An arginine projects from a helix of the target, a BadM/Rrf2 family transcriptional regulator from Planctomycetota, beside a strip of glutamines and aliphatic side chains. A 75-residue minibinder was varied against this surface. All structures and binding effects described here were computed rather than measured.

Target sequence: MKISAKAEYACLAMFELAKRHGGPRPTQIHLVAEAQAIPSQYLVQILIQLQRAGLVRSERGAKGGYRLAREPQDISVGEVLRVIDGPLMVTRAPQPGQEGEETGGKQFREIWAEVQEAMSEVVDRRSFSDLVSMYEKEFEVKKGKNDRG

Starting design: SREELAKRIFELFAESAEESLNKAESPDDTKDIIETFADEFEYELKSKGFTDEEVIKKAVEKFKEKLNEIVAALQ

Folding the sequences together gives this model.
Amino acid sequence: MKISAKAEYACLAMFELAKRHGGPRPTQIHLVAEAQAIPSQYLVQILIQLQRAGLVRSERGAKGGYRLAREPQDISVGEVLRVIDGPLMVTRAPQPGQEGEETGGKQFREIWAEVQEAMSEVVDRRSFSDLVSMYEKEFEVKKGKNDRG
Amino acid sequence: SREELAKRIFELFAESAEESLNKAESPDDTKDIIETFADEFEYELKSKGFTDEEVIKKAVEKFKEKLNEIVAALQ
Repeated sequence: MKISAKAEYACLAMFELAKRHGGPRPTQIHLVAEAQAIPSQYLVQILIQLQRAGLVRSERGAKGGYRLAREPQDISVGEVLRVIDGPLMVTRAPQPGQEGEETGGKQFREIWAEVQEAMSEVVDRRSFSDLVSMYEKEFEVKKGKNDRG
Repeated sequence: SREELAKRIFELFAESAEESLNKAESPDDTKDIIETFADEFEYELKSKGFTDEEVIKKAVEKFKEKLNEIVAALQ
């Protein structure tokens, strides 16, 4: 399984908006791009796609900016990956005629289903609220080291 | 050169916009996509040091024209 560059950038965009959640203003596209080093042309495309999926909303058109449309604790990494890359598939759907009980294809499909479930479990248990909390804890640790150095 | 940089930016944004335009759900959605990409294309040019407002305005007009051509071809 390979997470696309677009899906990685989508996760970074969502993370940046989650850090700013609850602020007085939506975040302009170029500020998200600068904060997370996302190519601007990808970010525009990503935000439009996330908006169609109901994960973000635009305020006062594109010039006004974006916010999360739902609470960060209610949005998982897996949800964002599926919006961008589609279902988290280990392999493609079986071809017509390969569904028969007489081939080994069924046994391998069962193994691939287990792998797919494991991947989904990992990404679905992490919310963007969790990620912001992890980031803030790491920042506090680094600040403590600097104070003692 | 500046011309090569502007052409590269133009091509990158048009390619990305085409993907969004292929998935547009209504004429209003199409217009919003075009305006959003055009605004960010303009910002990108300015951020890369383009300062001639008339050159930027013409580039944005050509960019929108290209996107409208893409929309027409999809129909």

Initially, the binder's first helix lay against target S40, Q41 and Q45. Its second helix covered target I29, H30, V44 and I48, and paired D29 with that arginine, R52. Each candidate was made from the baseline, the best design so far, and compared with it.

The predicted effect of F13M/E19A/D29R/E44R on binding was strongly detrimental. No reliable pose emerged. Alanine could not keep E19's hydrogen bond to target Q45, and D29R put a positive charge where a salt bridge to target R52 had been, either of which may have contributed.

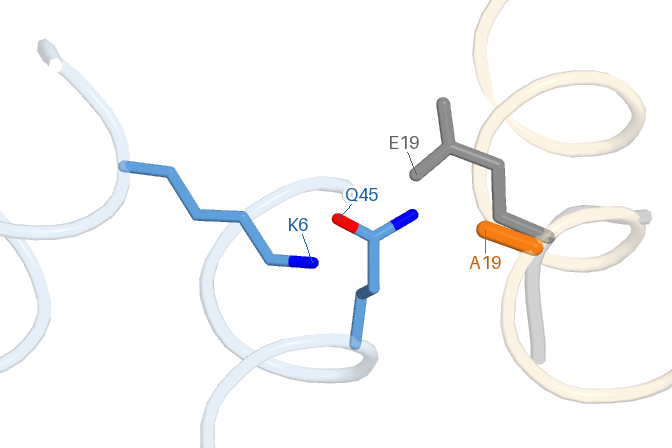
E19A near target K6 and Q45, with the variant laid onto the earlier pose; in close-ups, old side chains are gray, new ones orange and target residues blue. These views use one predicted model apiece and draw its polar contacts as dashes; a bond that most other predictions lack is treated as absent in the text.

With K23E/F37Y in place, predicted binding was stronger, and this design became the baseline. On the first helix, K23 had sat near the like-charged target K6, whereas E23 formed a salt bridge with target R52. On the second, Y37 retained contact with target V44 and I48 and added a hydrogen bond to the Q45 backbone. Either change could explain the gain.

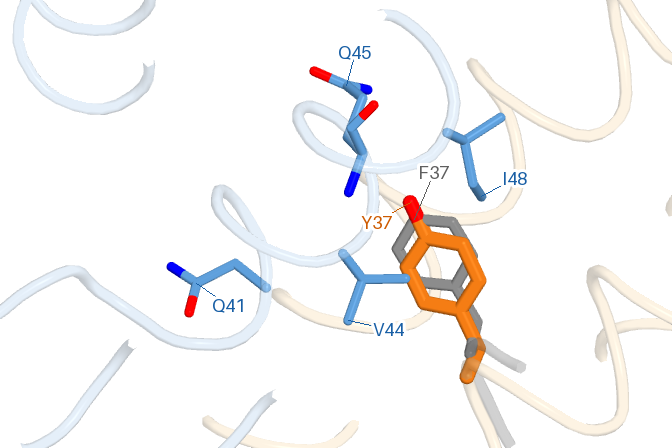
F37Y with target Q41, V44, Q45 and I48.

After F13W/T36L, the binder was expected to bind more loosely. W13 extended beyond target S40 and Q41 to V44, and L36 rested against target I29, V44 and I48, where threonine had only grazed the first two. This added packing did not explain the loss.

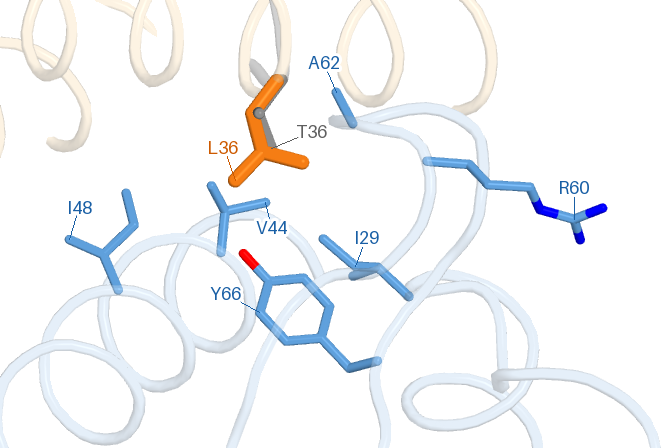
T36L with target I29, V44 and I48.

The modelled effect of S16V/D39E was detrimental. The pose shifted: S16 had hydrogen-bonded to target Q41 and Q45, but V16 lay against V44 and I48. E39 brushed target Q28, where aspartate had made no stable contact.

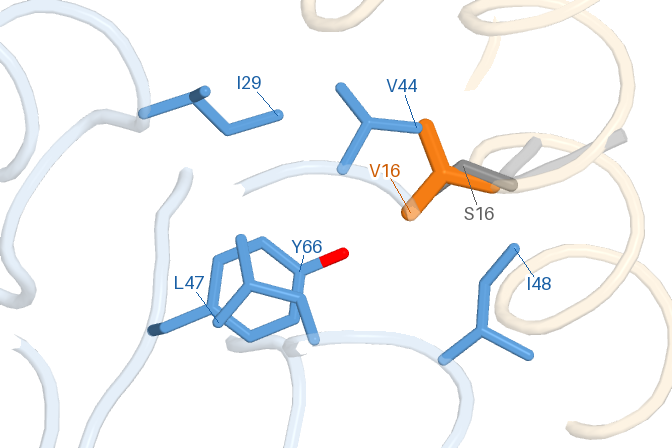
S16V near target V44 and I48, with the old binder laid onto the new pose.

With F13S/Y43W, predicted binding was far weaker, and no convincing complex formed. Serine removed the ring covering target S40 and Q41, while tryptophan lacked the hydroxyl of Y43, which had lain on target H30 and hydrogen-bonded to E34.

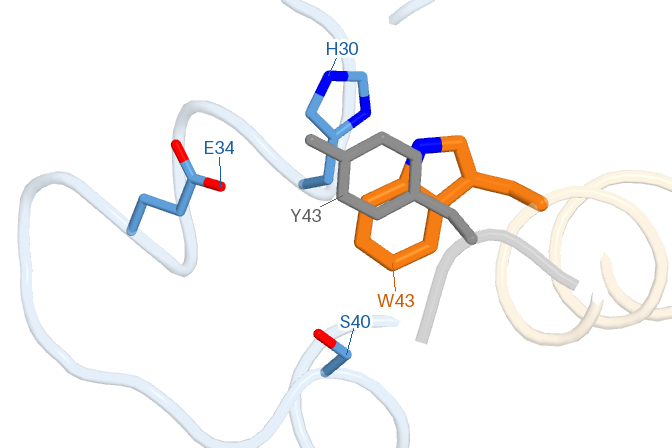
Y43W with target H30, E34 and S40.

After L12E/F13W/S16V/D39E, the binder was predicted to bind more tightly, and all four substitutions were carried forward. V16 traded serine's hydrogen bonds for nonpolar contact with target Q41, Y42 and Q45, and W13 covered S40 and Q41. E12 touched target Q41 more lightly than leucine had, and E39 skimmed A62 and K63. Three of these substitutions had appeared in losing candidates, suggesting that their value depended on the combination.

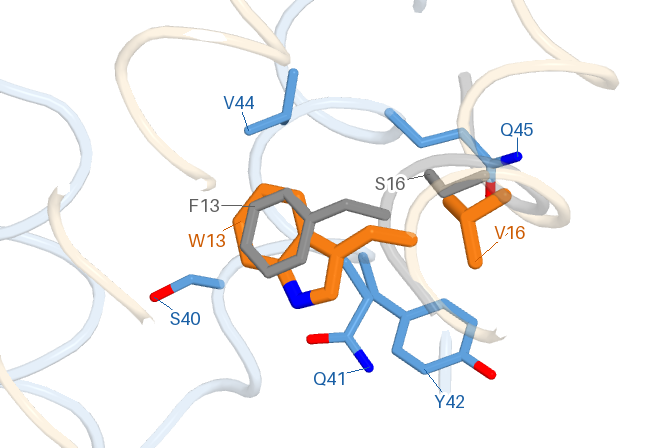
S16V and F13W with target S40, Q41, Y42, V44 and Q45.

The computed effect of W13F/V16S/E40Y/Y43R was severely detrimental. F13 kept tryptophan's partners, but S16 gave up valine's packing for a hydrogen bond to the target Q41 backbone. On the second helix, Y40 additionally reached target Y66, while R43 left H30 for the G61 backbone. The new contacts apparently did not compensate for those lost.

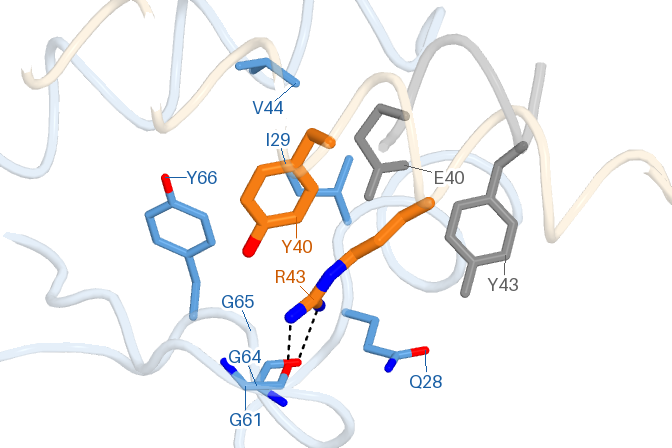
E40Y and Y43R with target I29, V44, G61 and Y66.

With A24G/Y43F, modelled binding was much weaker than for the baseline. Loop position 24 still only grazed target R52, and F43 still lay on target H30, so the contacts offered no explanation. A more flexible loop or the missing hydroxyl may have mattered.

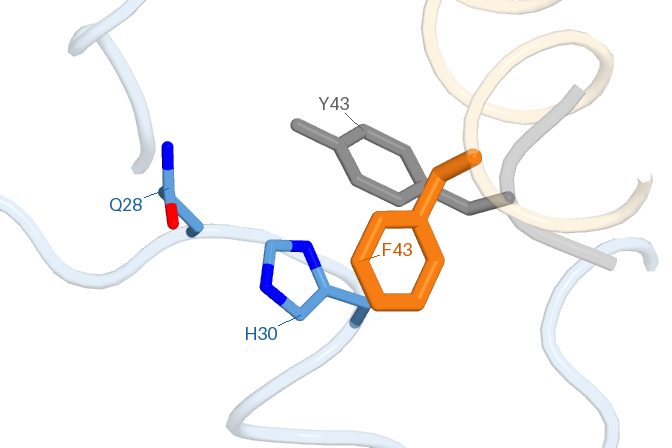
Y43F with target Q28 and H30.

After E39K/Y43E, the binder was expected to bind more loosely. Neither new side chain held a lasting contact. The loss of Y43's ring from target H30 was a plausible cause, although the charge reversal near target K63 could also have counted.

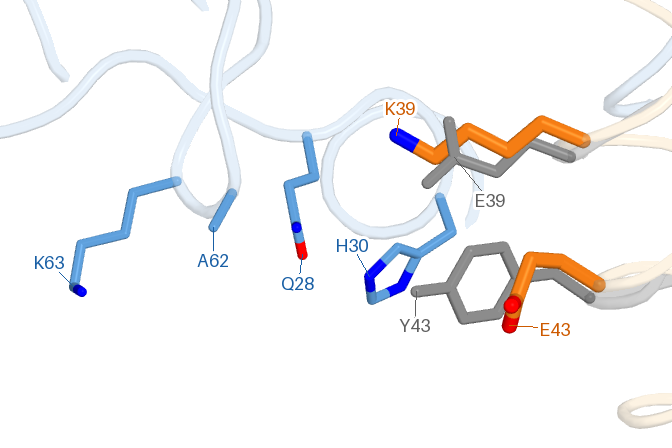
E39K and Y43E with target H30, A62 and K63.

The predicted effect of W13N/E19Y/A24S/E40I was highly unfavorable. The binder had no dependable placement. Asparagine offered much less surface to target S40 and Q41, E19's carboxylate was no longer available to Q45, and branched isoleucine replaced the flexible side chain lying across target I29 and V44.

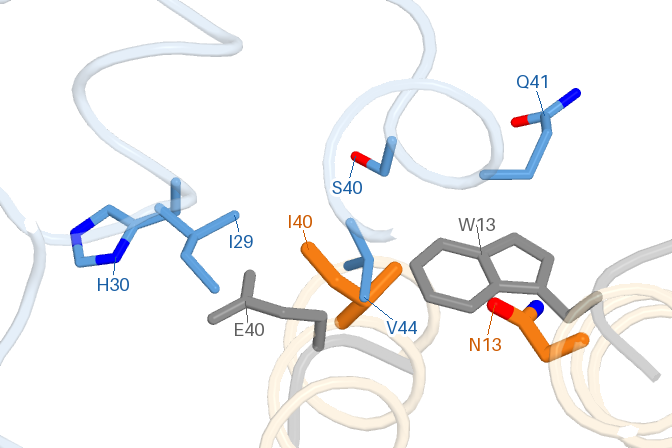
E40I and W13N with target I29, S40, Q41 and V44.

With E25K/Y37T/E39D/Y43H, computed binding was far weaker, with no trustworthy pose. Threonine was probably too short to replace Y37 against target V44, Q45 and I48. However, the ring on target H30 also changed, and a loop glutamate near target R52 became positive.

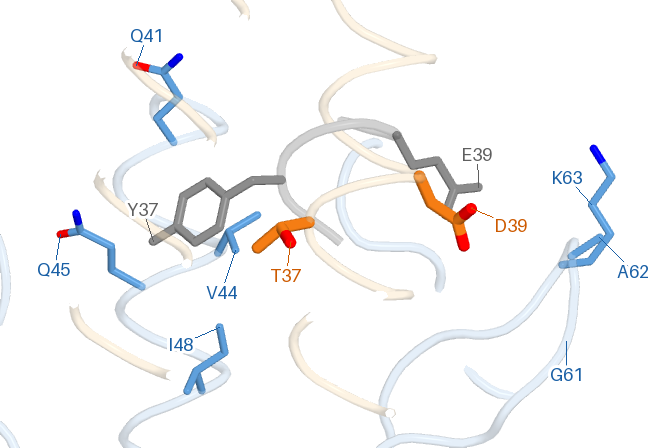
Y37T and E39D with target V44, Q45, I48, A62 and K63.

After F10I/I33T, the binder was predicted to bind more tightly, giving a new baseline. On the second helix, T33 preserved isoleucine's contact with target I48 and added a hydrogen bond to R52, suiting a spot between nonpolar and charged neighbors. Position 10 made no stable target contact before or after, though an indirect effect remained possible. Elsewhere, E12 gained a hydrogen bond to target Q41 and E19 a salt bridge to K6, while E23 lost its hold on R52.

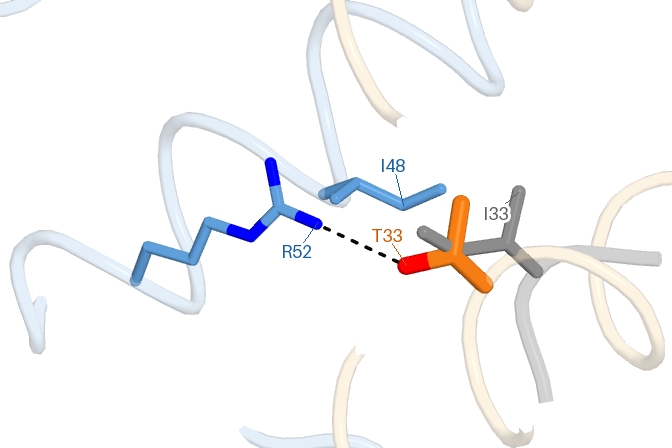
I33T with target I48 and R52.

The modelled effect of W13Y/V16S was strongly detrimental. Y13 only skimmed the target surface that tryptophan had covered, and S16 hydrogen-bonded to the target Q41 backbone but lost valine's packing. E12 also lost its bond to Q41, suggesting a looser seat for the first helix.

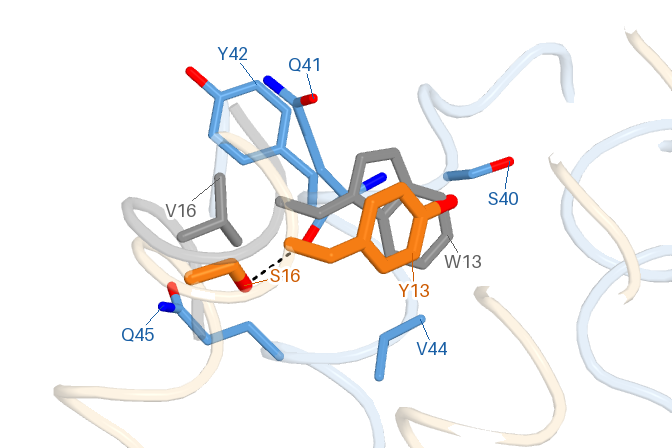
V16S and W13Y with target S40, Q41, Y42, V44 and Q45.

With E19W/S20Q/E39Q/E40L, predicted binding was much weaker, and no credible arrangement was found. The substitutions removed the charges through which E19 and E39 had by then paired with target K6 and R60. They also enlarged S20, beside target I48 and R52, and replaced E40 over I29 and V44.

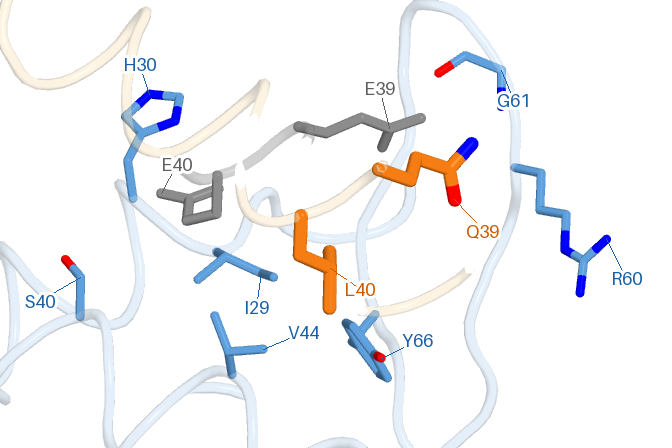
E40L and E39Q with target I29, V44 and R60.

After V16H/D29W, the binder was expected to bind far more loosely. H16 still met target Q41 and Y42 but no longer packed against Q45. W29 lay against target R52 in place of aspartate's salt bridge, and D32 and T36 lost hydrogen bonds to target R60. Weaker engagement of both arginines may have been costly.

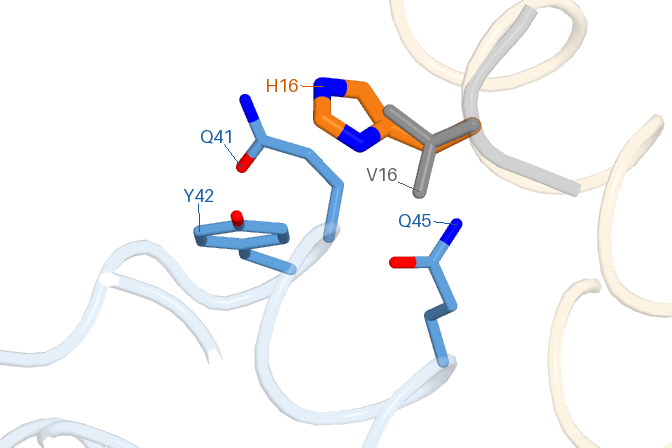
V16H with target Q41, Y42 and Q45.

The computed effect of W13Q/V16I/S20Q/E40D was severely detrimental. No reliable complex remained to inspect. Larger residues at 16 and 20 may have crowded the target's Q41–R52 helix, while smaller ones at 13 and 40 may have left S40, I29 and V44 uncovered.

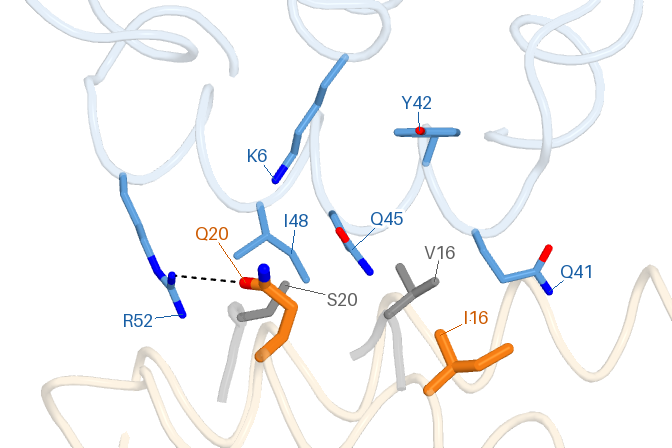
S20Q and V16I with target Q41, Y42, Q45, I48 and R52.

The best design overall carried F10I/L12E/F13W/S16V/K23E/I33T/F37Y/D39E. It was predicted to bind far better than the starting design, with a confidently modelled interface.

Final design: SREELAKRIIEEWAEVAEESLNEAESPDDTKDTIETYAEEFEYELKSKGFTDEEVIKKAVEKFKEKLNEIVAALQ

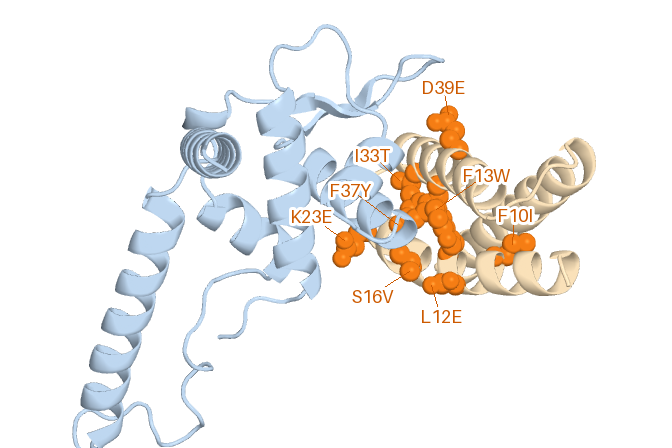
The final complex, with the target pale blue, the binder pale orange and side chains differing from the start as orange spheres.

No substitution was tested alone, so the preferences of this target were inferred from combinations. On the binder's first helix, the predictions favored tryptophan at 13 together with valine at 16 over target S40, Q41, Y42 and Q45, and retained a small serine at 20 beside I48. On the second, they favored tyrosine at 37 across target V44, Q45 and I48, threonine at 33 between I48 and R52, glutamate at 40 over I29 and V44, and tyrosine at 43 against H30.

Around this core, the predictions favored acidic side chains: E12 toward target Q41, E19 toward K6 and Q45, D29 toward R52, and D32 and E39 toward R60. They disfavored combinations that removed the charges at 19, 29 or 39, put a non-aromatic residue at 13 or 37, enlarged S20, or replaced E40 or Y43. Extra hydrophobic contact did not by itself ensure better predicted binding.